Editing a nanobody against a CHRD domain-containing protein

The target is a bacterial CHRD domain-containing protein, or possibly one domain of it: MTVSLGQQNGSGESGSATLTKVGDRTKVVINLQSSSATAISQPAHIHKGSCAKLDPTPQYALTNVRVGKSTTTVNVKLDDLRKGSYAINVHKSMADLKTYVACGDIGSAKPSPSGGSGGYKY

The starting nanobody, numbered sequentially rather than by an antibody scheme, is: QVQLVESGGGLVRTGGSLRLSCAASGSVDSTYVFKWYRQAPGLQREWIATIISNRETDYASSVEGRFTGSRENEETVYLYLNNLEPEDTAVYYCEVSRWWDPPDYWGQGTQVTVSS

In silico complex, binder last:
């Protein structure tokens, strides 16, 4: 399956993640594009929630995005990620983990709680 | 409340090595991230390393390949300083925080002095 990664906080970074079932695990391949030169290494994780309402504590670590790429096989079933509420999130740098630069929802089994909810301005 | 104590600083010659440690007290668990900074006199504090776990670390380019961080447990990290140069002379600070939330807790620092 393919997850679209939208820019966050005006980062100019966007792309996609490809999730592939590997037995009871999931292979996650991130491809990011940037409108300007980016930091060398950007941390990436799977978080609970959606990009609009993300649990800031990461659930699964992905390899850092370097030269726009990250490849990780995580010890979680793809069906469990799809069935739950999870997002792929990319942080600005190892020095600035609090600033998000790209995010995409994995599972959409639950629609957004409200289509016009301004409460998710983060 | 978290308190941090850095140790392991000292005087070494160019090319020498040191091991810095940062020990946290209080309720520090795996949701906390450790960082190392340094500050030379008259300069701004410089980020040099982030240690999330032993498999999730990164370094400033100025120290990459010479400095290595490790996390012994939830409350203690080390920074191994190798091939030290006079420009590495600084007070080294440990910082710990949760991913998203201040407060950031800081130690009082440990002095590293590299002589030629």
């Amino acid at each position: 399956m393919t997850v679209s990664l939208g820019q966050q906080n005006g980062s100019g970074e966007s792309g996609s993640a490809t999730l592939t079932k590997v037995g009871d695990r999931t292979k996650v391949v991130i491809n990011l594009q940037s409108s300007s030169a980016t930091a060398i290494s950007q941390p990436a994780h799977i978080h609970k929630g959606s990009c609009a309402k993300l649990d800031p504590t990461p659930q699964y670590a992905l390899t850092n995005v370097r030269v726009g790429k990250s490849t990780t096989t995580v010890n979680v079933k793809l069906d469990d990620l799809r069935k739950g509420s999870y997002a792929i999130n990319v942080h600005k740098s190892m020095a600035d983990l609090k600033t998000y630069v790209a995010c995409g929802d994995i599972g959409s089994a639950k629609p957004s709680p409200s289509g016009g909810s301004g409460g998710y301005k983060y | 409340q978290v308190q941090l104590v850095e140790s392991g600083g000292g005087l070494v010659r160019t090319g020498g090595s040191l091991r810095l440690s940062c020990a946290a007290s209080g309720s520090v668990d795996s949701t906390y991230v450790f960082k190392w900074y340094r500050q030379a006199p008259g300069l701004q504090r410089e980020w040099i390393a982030t240690i999330i776990s032993n498999r999730e670390t990164d370094y400033a380019s100025s120290v990459e390949g010479r400095f290595t961080g490790s996390r012994e447990n939830e409350e203690t990290v080390y920074l191994y300083l190798n091939n030290l140069e006079p420009e590495d002379t600084a007070v080294y600070y440990c910082e710990v925080s949760r991913w998203w939330d201040p407060p950031d807790y800081w130690g009082q620092g440990t002095q590293v002095t590299v002589s030629s």

Nothing here has been measured in a lab; the structures and all effects on binding are computed predictions.

It seems that T31Y, placed in the starting design, is unfavorable to predicted binding. The binder's T31, in the CDR1 loop, only grazes target T57. With tyrosine the nanobody cannot be placed reliably, so the new contacts are unknown, but a large ring may be hard to fit here.

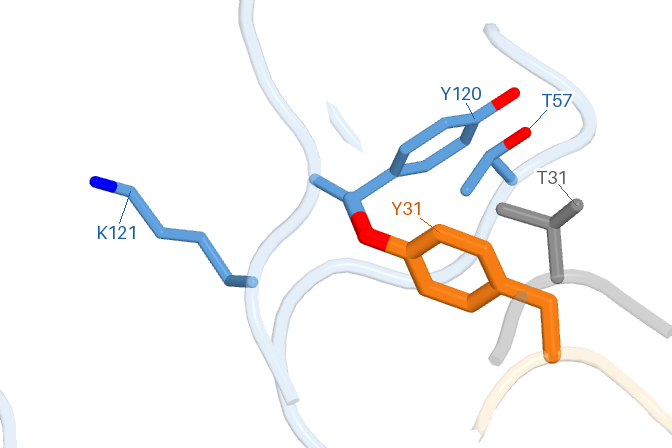
T31Y beside target T57, Y120 and K121, with the old side chain in gray, the new one in orange and target residues in blue. The close-ups each come from a single predicted structure, whose polar contacts are dashed; the discussion ignores those that don't recur across predictions.

The I52F mutant is set against the starting design, and its modelled binding is inferior. I52, in CDR2, rests against target M94 and L97, two hydrophobic side chains. Phenylalanine is hydrophobic too, yet gives no dependable complex, which suggests that size and shape also matter.

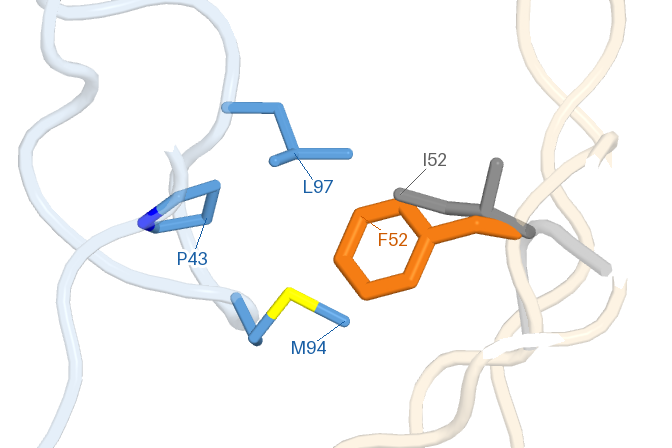
I52F laid onto the earlier design's pose, with target P43, M94 and L97.

Mutant T50S shows a loss in predicted affinity. The binder's T50 both hydrogen bonds to the backbone of target M94 and packs against that residue. Serine keeps the hydroxyl but lacks the methyl group, and the binding mode becomes uncertain. The methyl may supply packing or help aim the hydroxyl.

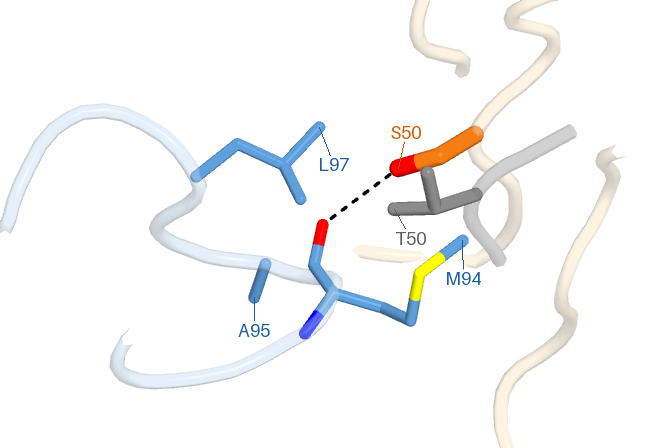
T50S with target M94, A95 and L97.

As I read the prediction, I52D is a loss for binding. It puts a charge where isoleucine meets target M94 and L97, and no clear pose emerges. Taken with I52F, this points to a preference for a medium-sized, nonpolar side chain.

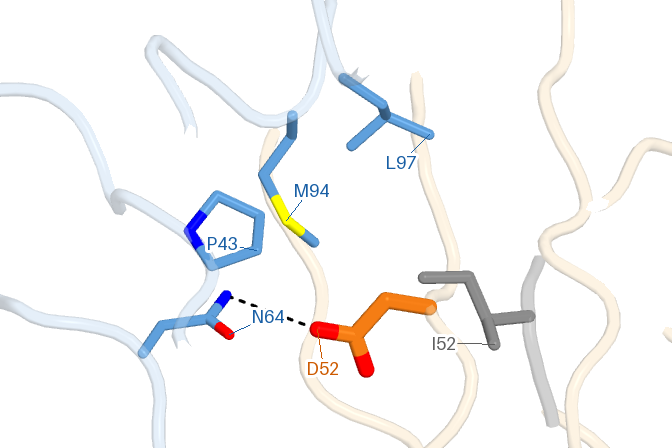
I52D with target P43, N64, M94 and L97.

For the binder edit R98K, computed affinity goes down. This CDR3 arginine only brushes the target's K98, and lysine keeps its charge, yet the mutant has no convincing placement. The contacts do not explain why.

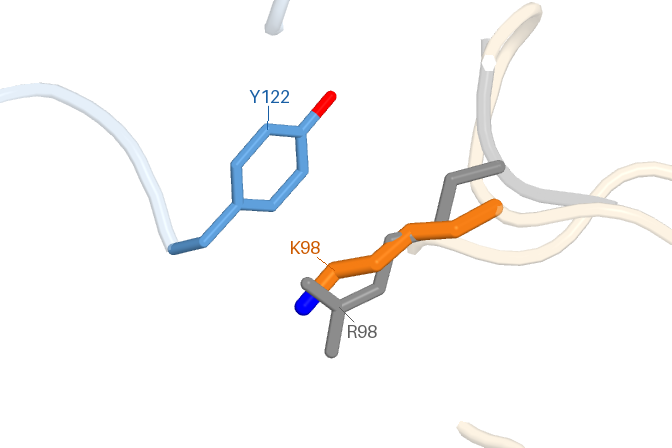
The binder's R98K with target Y122.

D101R appears unfavorable to modelled binding. The binder's D101 lightly touches target K98, while the arginine mutant's contacts cannot be trusted. Turning a negative charge positive beside a lysine could introduce repulsion.

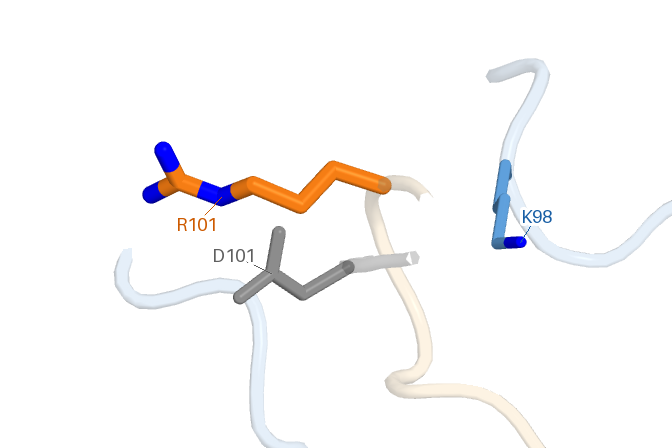
D101R with target K98.

Compared with the starting design, W99I is predicted to bind less well. The tryptophan, in CDR3, spreads across target H45, P58, H91 and L97. Isoleucine yields no reliable pose, plausibly because it is too small to cover that surface.

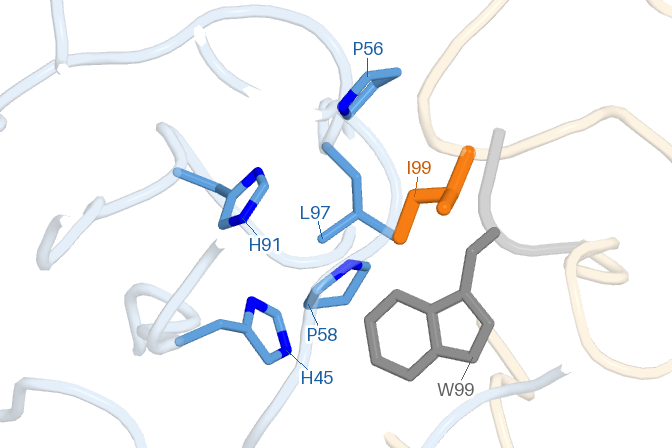
W99I with target H45, P56, P58, H91 and L97.

Mutant R55D comes out with a loss in expected affinity. The binder's R55 has no lasting contact with the target, and with aspartate the whole arrangement is in doubt. No lost interaction accounts for this.

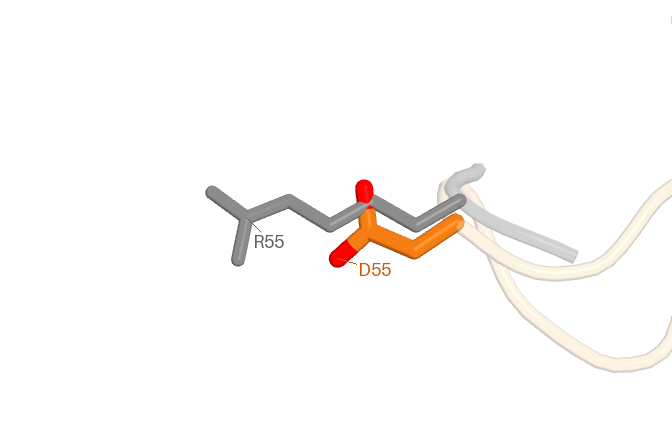
R55D, with no target residue close enough to be drawn.

I count D58E as a predicted loss for binding. D58, in CDR2, hydrogen bonds to target S41 and leans on M94. Glutamate carries the same charge one carbon farther out and leaves the complex poorly defined, perhaps for lack of room.

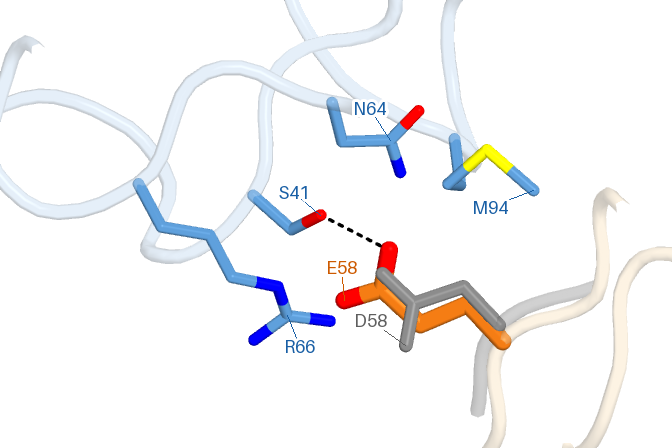
D58E with target S41, N64, R66 and M94.

With T31M, predicted affinity falls. Threonine's glancing contact with target T57 gives way to an uncertain pose, as it does with tyrosine. Both replacements are larger, so this position may prefer a small residue.

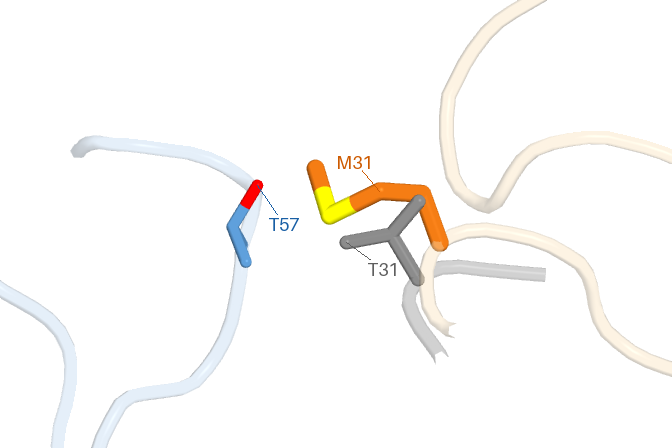
T31M with target T57.

Placed in the starting design, D58G seems highly favorable to predicted binding. Glycine gives up the hydrogen bond to target S41 and keeps only a faint touch on M94, so added contact at this position cannot be the cause. Since lengthening the side chain hurts and removing it helps, an acidic group here may cost more in crowding or lost hydration than its hydrogen bond repays. D58G is carried forward.

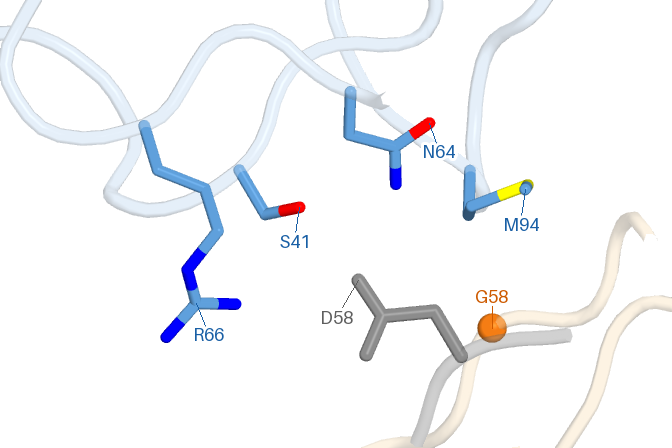
D58G with target S41, N64, R66 and M94.

The binder's T57K mutant is set against the best design so far, and their modelled binding is about the same. Threonine and lysine both just skim target M94, which fits a position with little part in the interface. The edit is not kept.

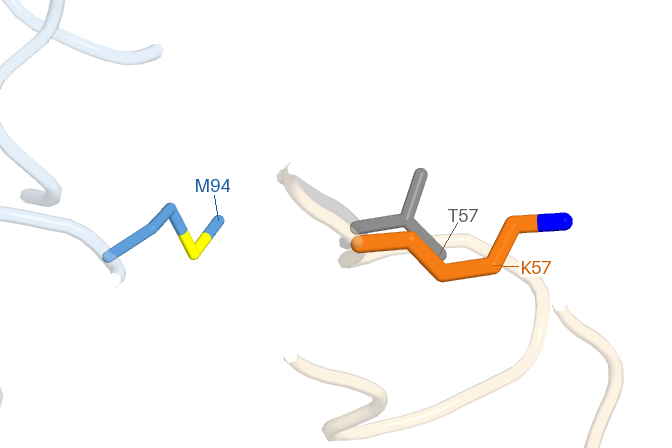
The binder's T57K with target M94.

Mutant P102E brings a gain in predicted affinity. In CDR3, proline and glutamate alike make only slight contact with target K98, so the contacts show no clear cause. A negative charge near the lysine may help, as may freeing the backbone from proline's ring. P102E joins D58G in the best design so far.

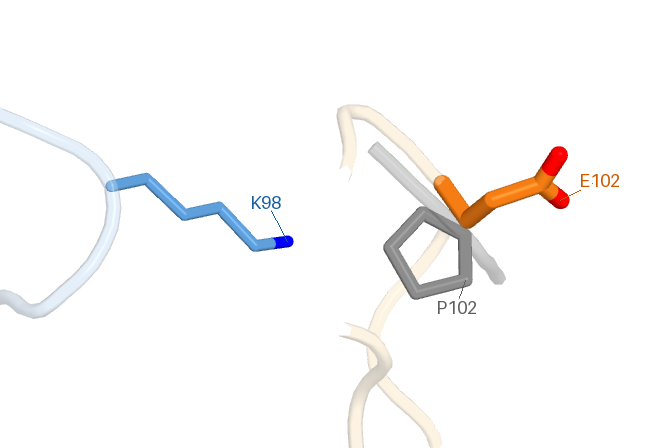
P102E with target K98.

The way I see it, S97T is a non-event for computed binding. The binder's serine hardly reaches target K98, whereas threonine hydrogen bonds to it. A new bond need not pay off, since both partners may give up similar bonds to water. S97 stays.

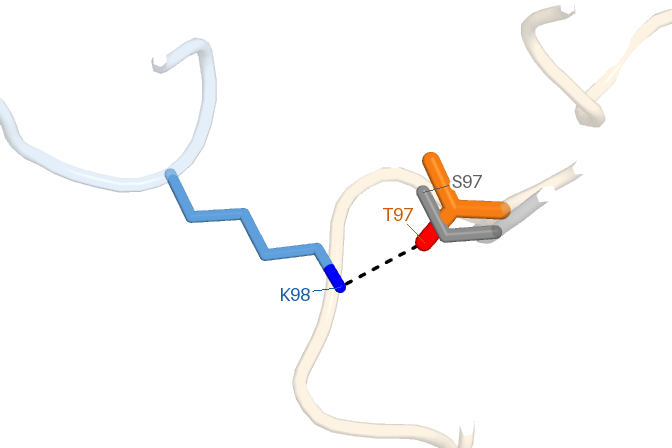
S97T with target K98.

For W100G, expected affinity goes up. In the best design so far, W100 lies against target P56 and makes a backbone hydrogen bond to target K98; glycine only grazes both. Less contact does not itself explain a gain, but a smaller, more flexible residue may let CDR3 settle more comfortably. W100G is kept alongside D58G and P102E.

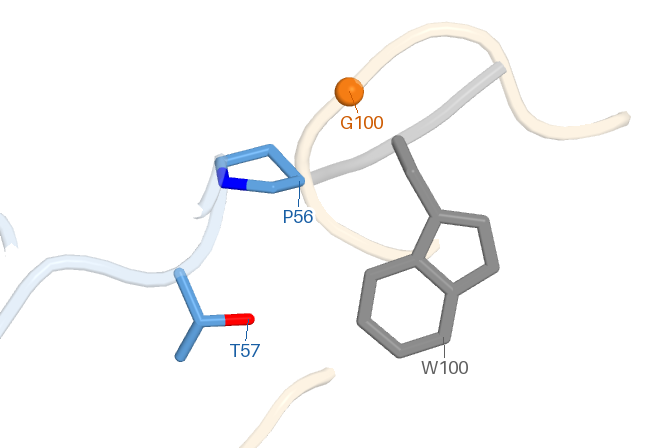
W100G with target P56 and T57.

W99H, introduced into the best design so far, looks unfavorable to predicted binding. The tryptophan now covers target H45, P56, T57, P58, H91 and L97. Histidine retains only P56 and T57, adding a hydrogen bond to the latter.

The contacts around target K98 shift as well. The binder's D101 gains packing, E102 trades a backbone hydrogen bond for a salt bridge, and D104 loses its salt bridge. As with W99I, the likely problem is that a smaller side chain cannot replace the broad indole ring.

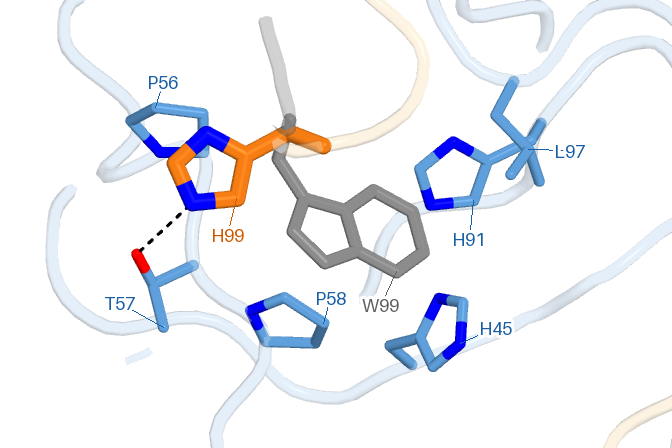
W99H with target H45, P56, T57, P58, H91 and L97.

Against the best design so far, T50V has inferior modelled binding. Valine has nearly threonine's shape and still contacts target M94, but cannot hydrogen bond to its backbone. The binder's I52 also loses its packing against M94. Together with T50S, this suggests that position 50 uses both its hydroxyl and its methyl.

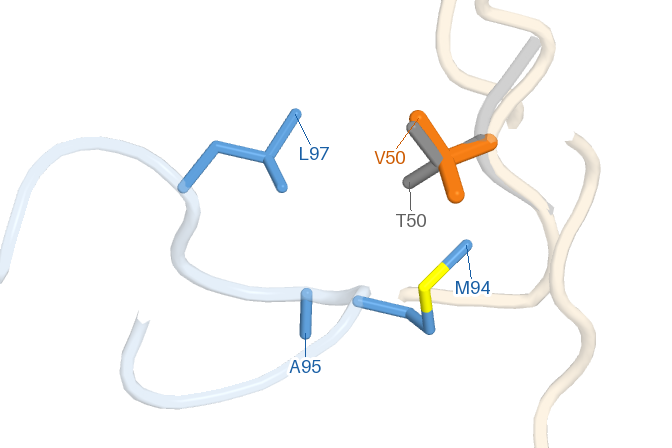
T50V with target M94, A95 and L97.

Mutant E56D registers a loss in computed affinity. The binder's glutamate hydrogen bonds to target H45 and lies against it. The shorter aspartate keeps the bond but not the packing, and the binder's W99 loses its own packing on H45. Glutamate's length seems to keep this cluster snug.

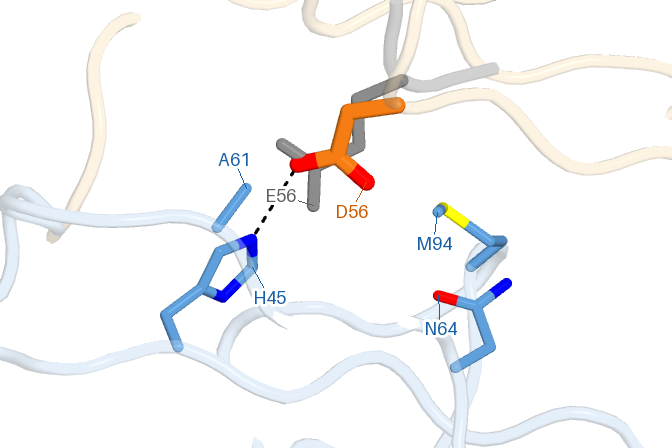
E56D with target H45, A61, N64 and M94.

With D104E, predicted affinity is essentially flat. The binder's D104 forms a salt bridge with target K98, while glutamate finds no steady partner. The binder also loses W99's packing on target P56 and T57, and E102's backbone bond to K98. These contacts may be dispensable, though it is unclear why losing them costs so little. The edit is not kept.

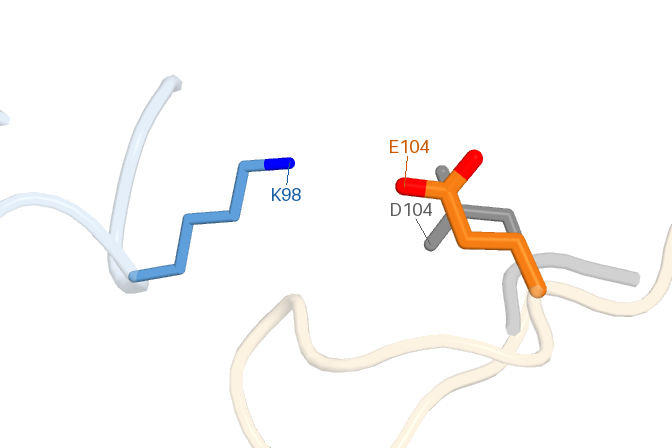
D104E with target K98.

The best design overall carries D58G, P102E and W100G. It has a confidently modelled interface and is predicted to bind far better than the start: QVQLVESGGGLVRTGGSLRLSCAASGSVDSTYVFKWYRQAPGLQREWIATIISNRETGYASSVEGRFTGSRENEETVYLYLNNLEPEDTAVYYCEVSRWGDEPDYWGQGTQVTVSS

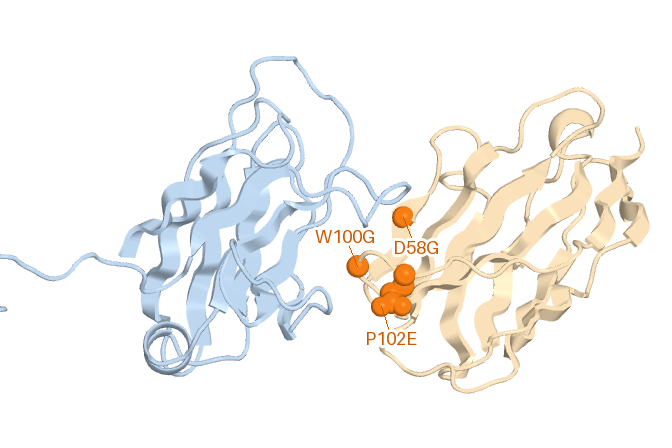
The final complex, with the target in pale blue, the binder in pale orange and the side chains that differ from the start as orange spheres.

The predictions favor a binder that fits closely around target M94, A95 and L97. The binder's V33, W47 and I52 supply nonpolar packing there, while K35 and T50 hydrogen bond to the target backbone; V33, K35 and W47 are untested by edits. Position 50 does best as threonine and position 52 as isoleucine. Position 99 favors a broad tryptophan reaching target H45, P58, H91 and L97, and position 56 a glutamate long enough to both bond to and pack against H45.

Near target K98, the predictions favor an acidic CDR3, with aspartate at 101, glutamate at 102 and either acid at 104. They prefer glycine at binder positions 58 and 100, even at the expense of contacts. They disfavor bulk at 31, an aromatic ring or an acid at 52, a smaller side chain at 99 and a positive charge at 101, as well as R55D and R98K, for reasons the contacts leave open.